# Design review: a nanobody against a MurR/RpiR family regulator

## The starting design and its site

The target was a MurR/RpiR family transcriptional regulator from Alcaligenes, possibly a single domain of it.

Target sequence: MVTTKRTRRISPEAESPRSTPQAMLARIRSLLLTMGVASQRIGEFVINYPAEVVHMSVSEVAERTQCSEGSVVGFCKLLGATGFQQLKISLAQQIVQPVQ

Starting nanobody: QVQLQESGGGLVQAGGSLRLSCAASGNLGDDDMAGWYRQAPGKEREFVAGILSEGITTYADSVKGRFTISRDNAKNTVYLQMNSLKPEDTAVYYCAVLKFYGGGPDRARFYWGQGTQVTVSS

Predicted starting complex, target first:
Amino acid sequence: MVTTKRTRRISPEAESPRSTPQAMLARIRSLLLTMGVASQRIGEFVINYPAEVVHMSVSEVAERTQCSEGSVVGFCKLLGATGFQQLKISLAQQIVQPVQ
Amino acid sequence: QVQLQESGGGLVQAGGSLRLSCAASGNLGDDDMAGWYRQAPGKEREFVAGILSEGITTYADSVKGRFTISRDNAKNTVYLQMNSLKPEDTAVYYCAVLKFYGGGPDRARFYWGQGTQVTVSS
Repeated sequence: MVTTKRTRRISPEAESPRSTPQAMLARIRSLLLTMGVASQRIGEFVINYPAEVVHMSVSEVAERTQCSEGSVVGFCKLLGATGFQQLKISLAQQIVQPVQ
Repeated sequence: QVQLQESGGGLVQAGGSLRLSCAASGNLGDDDMAGWYRQAPGKEREFVAGILSEGITTYADSVKGRFTISRDNAKNTVYLQMNSLKPEDTAVYYCAVLKFYGGGPDRARFYWGQGTQVTVSS
């Protein structure tokens, strides 16, 4: 069945997975509204402070967002990352890339 | 800064309808997103319905087909039309706006209303 709602078919940039640096922050933005409360707090924090998050542990993010460590891990999995380390790698790539 | 005020809640019989309104004190831009959330006693707040950028709407599975979210930019107001209400829809309903500030691509902020009570009697 061909779906007619592929509104961005003109972007064939190899249909890059959400592993591209720019895709992660954009993906968080696109999902933030529909997340549970804990994930929204974490997502808002990540969007506003991505350079800080790259240098934090799961425990530090949990403390800063007043969420559990499980919530931070769940947030990462919601985004398609295997865990917090994968999320940090994706963010680090996005932070470095814009200054070319 | 955006302030949000919900209204339109109340007591209604099962099968009935209500329309919630959320008036925003600041202008809602086309890129800003809005949503409705609810919190029943003893439960965590959950997503109900949202209007994303570009006007795309999305709904929780439990309300699809019964609830409709819309916005009126001229009035800076977001609406939630709730039809075929059930007792399990009883909750405090919160409006939220997610604003994007033009100072940088990474700046976003949630604003929340104080909530309006919806009670659906069986």

Numbering runs sequentially along each chain and follows no antibody scheme. All structures and changes in binding described here were computed by modelling each variant, and none was measured.

The nanobody sat on a helical surface. Its Met33 (CDR1), Phe47 (framework) and Leu52 (CDR2) lay against target Leu33, with Phe47 also meeting target Thr34. Framework Tyr37 hydrogen-bonded to target Gln40 and the Leu33 backbone.

In CDR3, Leu98 rested on target Leu32 and Phe100 on target Arg29. Binder Ala108 met target Ile47, and Phe110 lay across target Leu32, Leu33 and Gln40. The backbones of Ala108 and Phe110 hydrogen-bonded to target Asn48 and Glu44, respectively.

## Around target Leu33 and the Ile47 edge

Trial 1 changed binder Met33 to Glu and Glu54 to Asp. The methionine had leaned on target Leu33, while Glu54, in CDR2, had no stable contact. Predicted affinity rose sharply, and this became the best design so far. Glu33 still met target Leu33, which binder Leu98 now reached too, and Asp54 stayed clear of the target. Glutamate may offer its methylene groups to the leucine while keeping its charge in water, but neither replacement was tested alone.

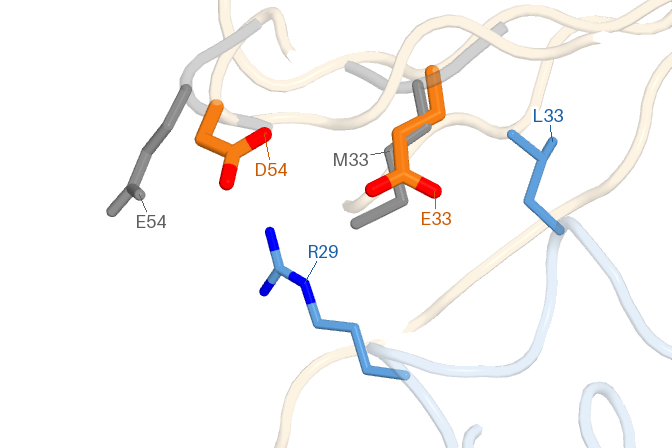
Met33 to Glu and Glu54 to Asp, with old side chains in gray, new ones in orange, and target Arg29 and Leu33 in blue. Here and below, any dashes link polar atoms that lie close in one sampled model; the text counts only contacts that most of the models share.

Trial 2 paired Gly50 to Glu with Ala108 to Gly in the binder. Gly50 had grazed target Leu33, and Ala108 had engaged target Ile47 and Asn48. The variant greatly underperformed the best design so far in silico. It could not be placed reliably on the target, so crowding at position 50 and a loosened CDR3 are only possible explanations.

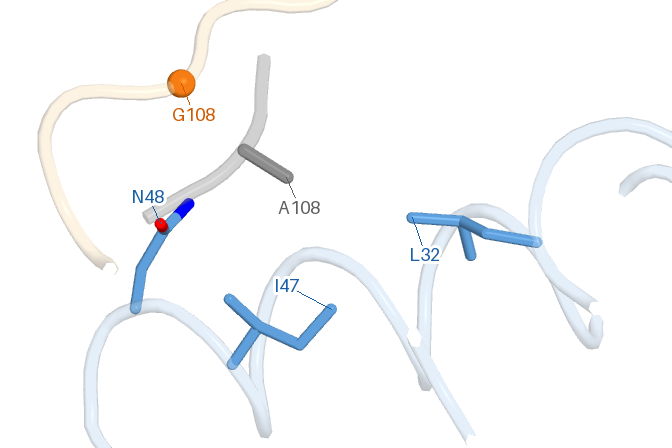
Ala108 to Gly beside target Leu32, Ile47 and Asn48, with the variant overlaid on the earlier pose.

In trial 3, the replacements were Asp106 to Asn and Arg107 to Tyr in CDR3. Both old residues had brushed target Ile47, and Arg107 also Asn48. Predicted affinity was essentially unchanged, and neither was kept. The new side chains only skimmed those target residues, suggesting that this edge did not depend on the charged pair.

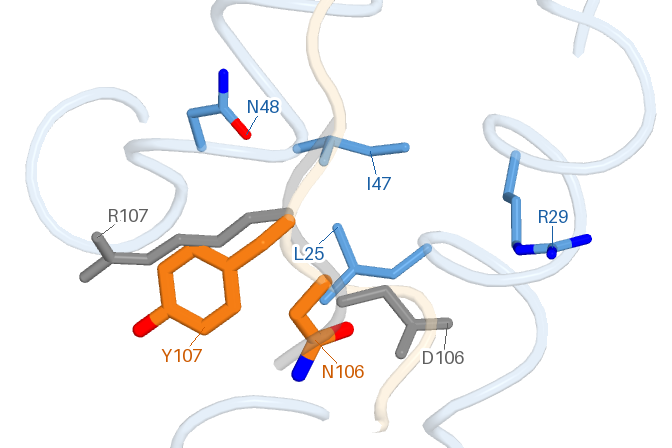
Asp106 to Asn and Arg107 to Tyr, with target Leu25, Arg29, Ile47 and Asn48.

Trial 4 changed binder Gly35 to Ala and Gly50 to Tyr, both at positions in faint contact with target Leu33. Predicted affinity fell far below that of the best design so far, and no dependable binding geometry emerged. The glycines may leave room for the target leucine that added side chains would take up.

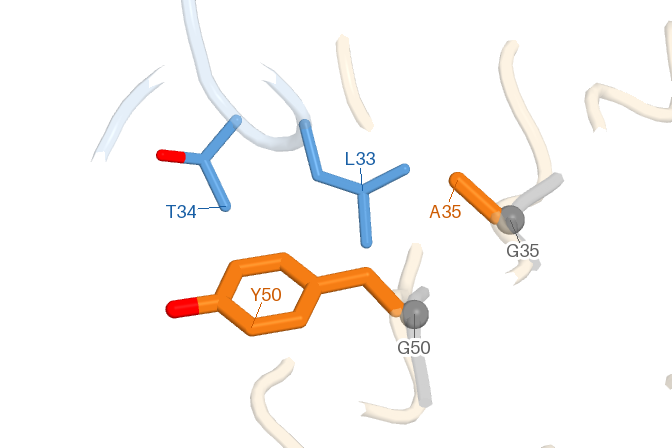
Gly35 to Ala and Gly50 to Tyr near target Leu33 and Thr34, with the variant superimposed on the earlier pose.

## CDR3 and its CDR1 neighbors

Trial 5 combined Asp106 to Trp with Phe110 to Ile. Binder Asp106 had been at the fringe of target Ile47, whereas Phe110 had covered target Leu32, Leu33 and Gln40. Predicted affinity was much lower, and the pair was dropped.

Ile110 kept the Gln40 contact and the backbone bond to target Glu44 but reached neither leucine, and Trp106 only grazed target Asn48. Binder Glu33 lost target Leu33 and Ala108 lost Ile47, although Tyr37 settled against Gln40. The shorter, branched isoleucine probably could not span the surface that the ring had covered.

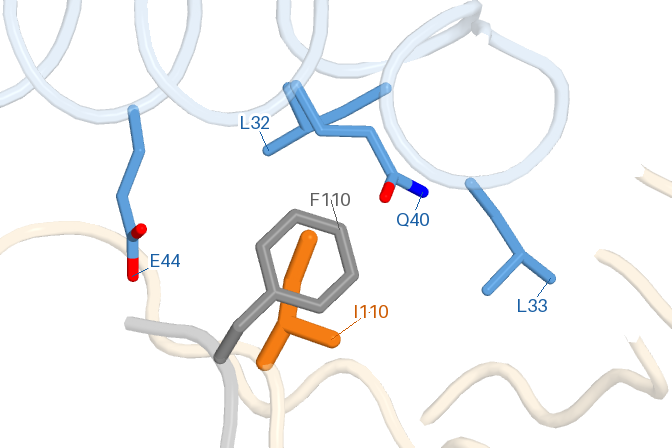
Phe110 to Ile, with target Leu32, Leu33, Gln40 and Glu44.

Trial 6 changed binder Glu33 to Ser and Arg107 to Ser. Glu33 had rested on target Leu33, and Arg107 had lightly met target Ile47 and Asn48. In silico, the variant underperformed the best design so far by a wide margin. Both serines kept those contacts, but the nanobody shifted and its Leu98 lost target Leu33. A longer side chain at either position may help set the binding angle.

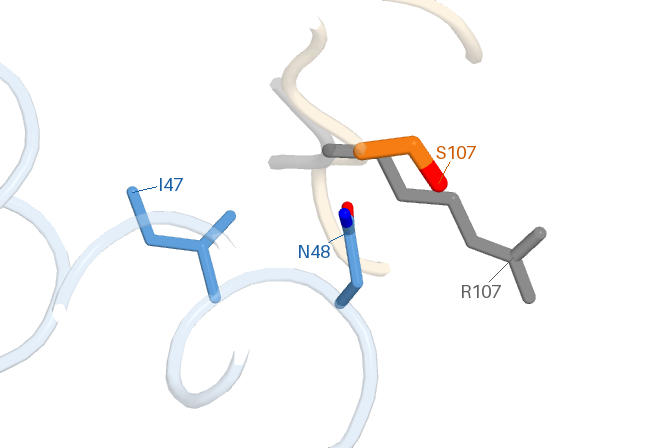
Arg107 to Ser beside target Ile47 and Asn48.

Trial 7 tested Ala34 to Val and Lys99 to Arg. Binder Ala34 had only marginal contact with target Leu33, and Lys99 had no lasting partner on the target. Predicted affinity held about level, leaving the best design so far in place. The contacts were also unchanged, as would be expected if these side chains pointed away from the interface.

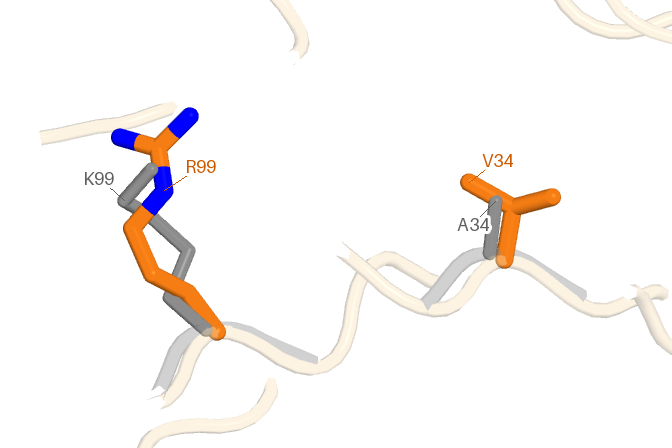
Ala34 to Val and Lys99 to Arg, with no target residue near enough to be drawn.

Trial 8 changed Phe100 to Ile and Phe110 to Tyr in CDR3. The first ring had lain against target Arg29, and the second against target Leu32, Leu33 and Gln40. Predicted affinity fell steeply, and both were discarded. The modelled complex was too uncertain to show whether the lost ring or the added hydroxyl mattered more.

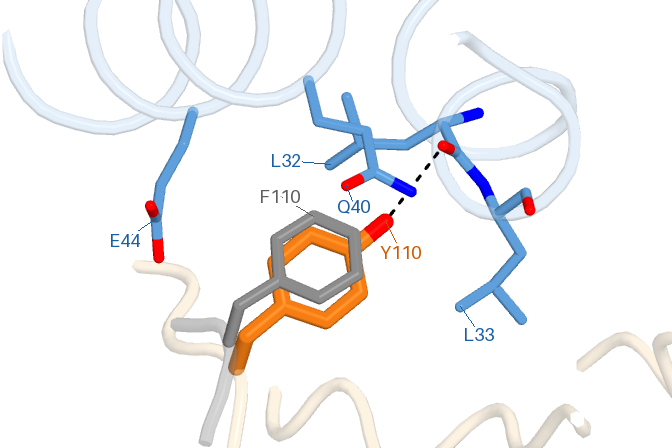
Phe110 to Tyr, with target Leu32, Leu33, Gln40 and Glu44.

Trial 9 brought together Phe100 to Leu and Ala108 to Leu, at binder positions that had touched target Arg29 and Ile47, respectively. Predicted affinity was lower than for the best design so far. Leu100 still met Arg29, and Leu108 kept the alanine's contacts while adding target Leu32 and Glu44. However, binder Leu98 and Phe110 both lost target Leu33. Extra bulk at the edge may have eased CDR3 off the central leucine, though losing the ring at 100 could also have contributed.

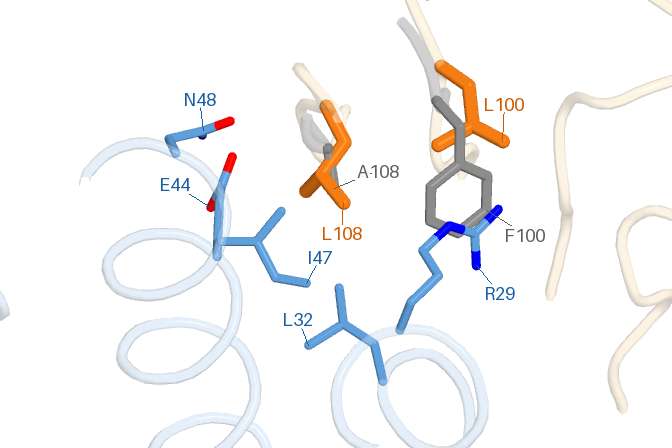
Phe100 to Leu and Ala108 to Leu among target Arg29, Leu32, Glu44, Ile47 and Asn48.

## Facing target Leu33, Thr34 and Glu44

Trial 10 changed binder Glu33 to Val and Thr58 to Leu. Glu33 had sat against target Leu33, while Thr58 had just reached target Thr34. The variant underperformed heavily in silico and was set aside. Its placement was unreliable, so contacts cannot explain the loss. Greater hydrophobicity near the target leucine was apparently not enough.

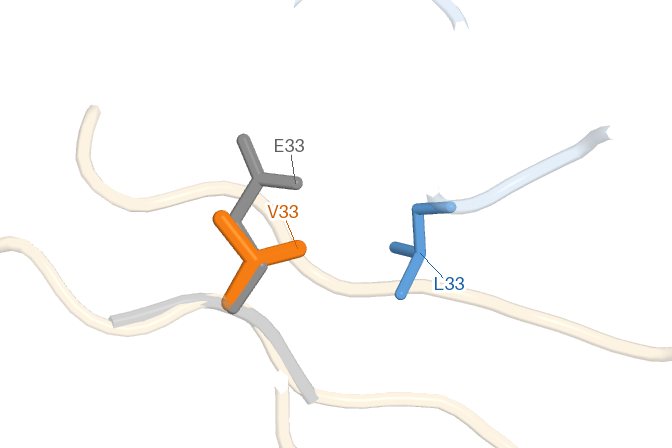
Glu33 to Val near target Leu33, with the variant overlaid on the earlier pose.

In trial 11, Ala34 to Val returned alongside Arg109 to Thr. These binder residues had made glancing contact with target Leu33 and Glu44, respectively. Predicted affinity scarcely moved, and neither replacement was carried forward. Both light contacts persisted, which suggests that Arg109 had supplied no important salt bridge to Glu44.

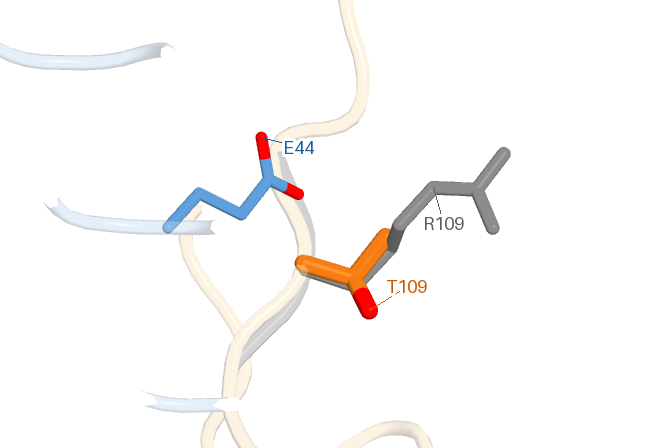
Arg109 to Thr beside target Glu44, with the old binder superimposed on the new pose.

Trial 12 changed Leu98 to Phe and Phe110 to Val. Both binder residues had pressed against target Leu32 and Leu33, and Phe110 also against Gln40. Predicted affinity was far lower than for the best design so far.

Phe98 reached Leu32, Leu33 and Gln40, but Val110 retained only its backbone bond to target Glu44. Binder Phe100 gained target Leu32, while Glu33 lost target Leu33. A ring at 98 seemingly could not stand in for one at 110, even when it touched the same residues.

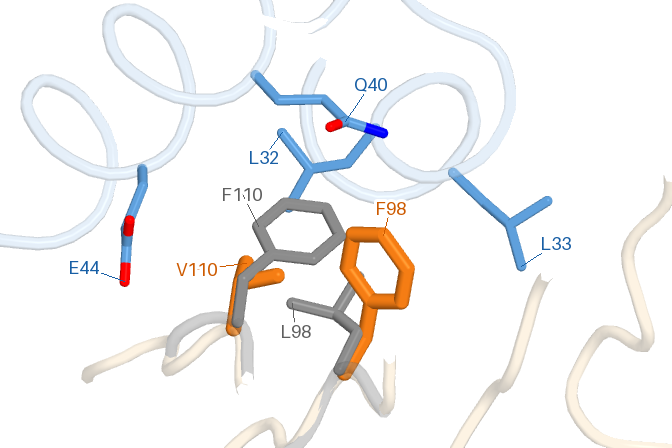
Leu98 to Phe and Phe110 to Val, with target Leu32, Leu33, Gln40 and Glu44.

## The Arg29 flank and the adjoining leucines

Trial 13 changed Gly102 to Tyr and Gly104 to Pro in CDR3, where neither glycine had held a consistent target contact. The variant outperformed the best design so far in silico and took its place. Tyr102 brushed target Arg29, Pro104 stayed off the target, and the pose shifted, with binder Arg107 now lying against target Asn48. Since the new residues touched so little, they may have helped by stiffening the loop in a suitable shape. Their separate shares are unknown.

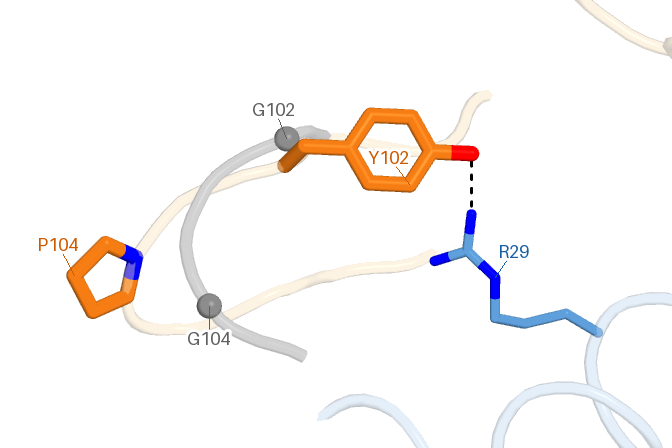
Gly102 to Tyr and Gly104 to Pro, with target Arg29.

Trial 14 applied Gly50 to Asp and Phe100 to Tyr to that design. Binder Gly50 had skimmed target Leu33, and Phe100 had rested on target Arg29. A large fall in predicted affinity followed, with no trustworthy pose, and the pair was not kept. Glu, Tyr and Asp at position 50 had now all accompanied this result, consistent with a lack of space, although each came with a second replacement.

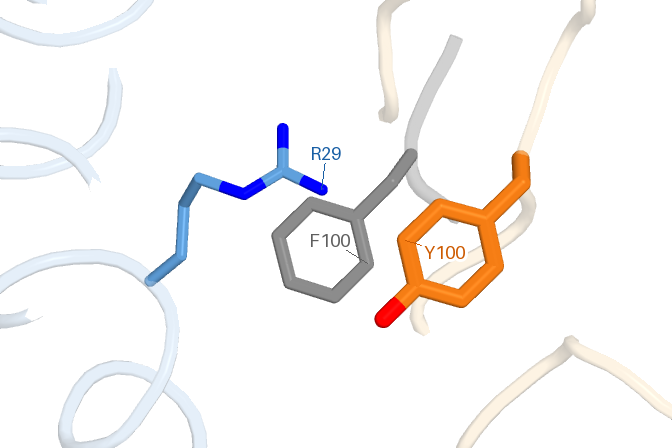
Phe100 to Tyr near target Arg29, with the variant overlaid on the earlier pose.

Trial 15 tested Leu98 to Ile and Tyr102 to Trp. Binder Leu98 had contacted target Leu32 and Leu33, and Tyr102 had grazed target Arg29. Predicted affinity fell relative to the best design so far. Ile98 kept both leucines and Trp102 met Arg29 more fully, but binder Phe110 lost target Leu33. Branching nearer the backbone at 98 may have disturbed the fit of that neighboring ring.

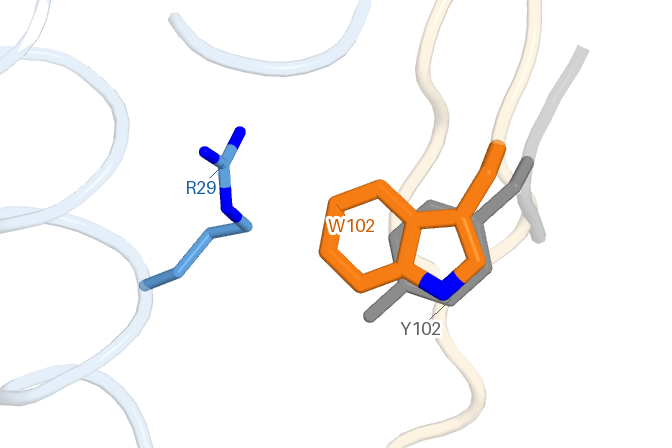
Tyr102 to Trp beside target Arg29.

Trial 16 changed binder Tyr102 to Met and Phe110 to Tyr. Tyr102 had lightly met target Arg29, while Phe110 had spanned target Leu32, Leu33 and Gln40. Predicted affinity was much lower than for the best design so far.

The pose moved, and Met102 made no stable contact. Tyr110 kept target Leu32, Gln40 and the Glu44 bond, and added a hydrogen bond to the Leu32 backbone, but lost Leu33. The new polar bond may have drawn the ring away from a better hydrophobic fit.

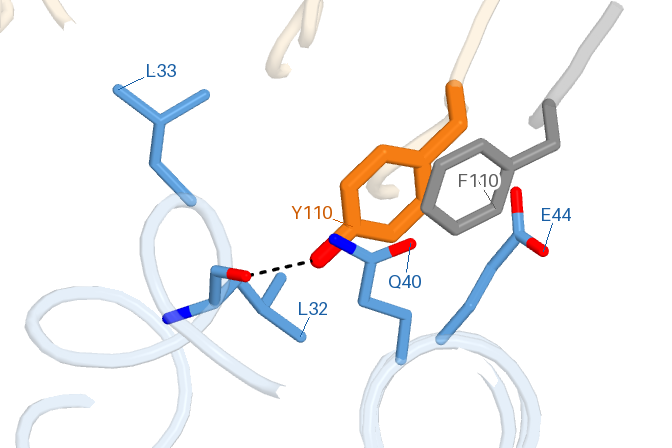
Phe110 to Tyr among target Leu32, Leu33, Gln40 and Glu44.

## The interface as a whole

The best design overall came from trial 13 and carried Met33 to Glu, Glu54 to Asp, Gly102 to Tyr and Gly104 to Pro. Its predicted affinity was far higher than that of the start. Its interface was modelled with confidence and also included framework Arg45 against target Val37.

Final nanobody: QVQLQESGGGLVQAGGSLRLSCAASGNLGDDDEAGWYRQAPGKEREFVAGILSDGITTYADSVKGRFTISRDNAKNTVYLQMNSLKPEDTAVYYCAVLKFYYGPPDRARFYWGQGTQVTVSS

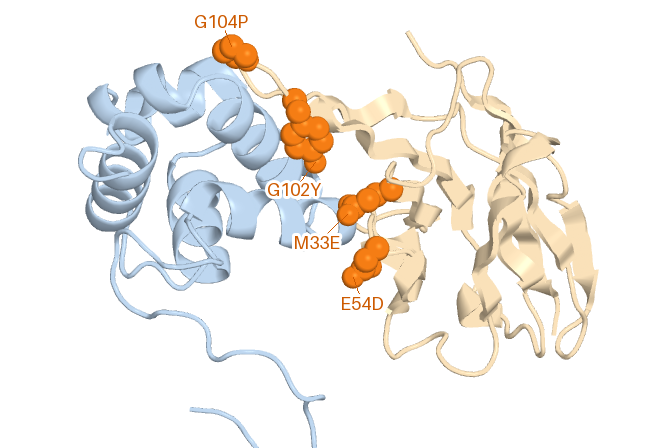
The final complex, with the target in pale blue, the binder in pale orange and the side chains that differ from the start as orange spheres.

Because replacements came in pairs, preferences at single positions remain inferences. The predictions favored a close fit around target Leu32 and Leu33, supplied by binder Phe110 and Leu98 with Glu33 alongside and glycine at 35 and 50. Binder Tyr37, Phe47 and Leu52 completed this patch but were never varied. On the flanks, the favored arrangement had Phe100 against target Arg29, a small Ala108 against target Ile47, and backbone bonds to target Glu44 and Asn48. Tyr102 with Pro104 was preferred to flexible glycines, while positions 34, 99, 106, 107 and 109 tolerated some change.

The predictions argued against side chains at 50, Ser or Val at 33, and aliphatic residues or tyrosine at 110. Above all, they disfavored new contacts gained at the expense of the fit around target Leu33.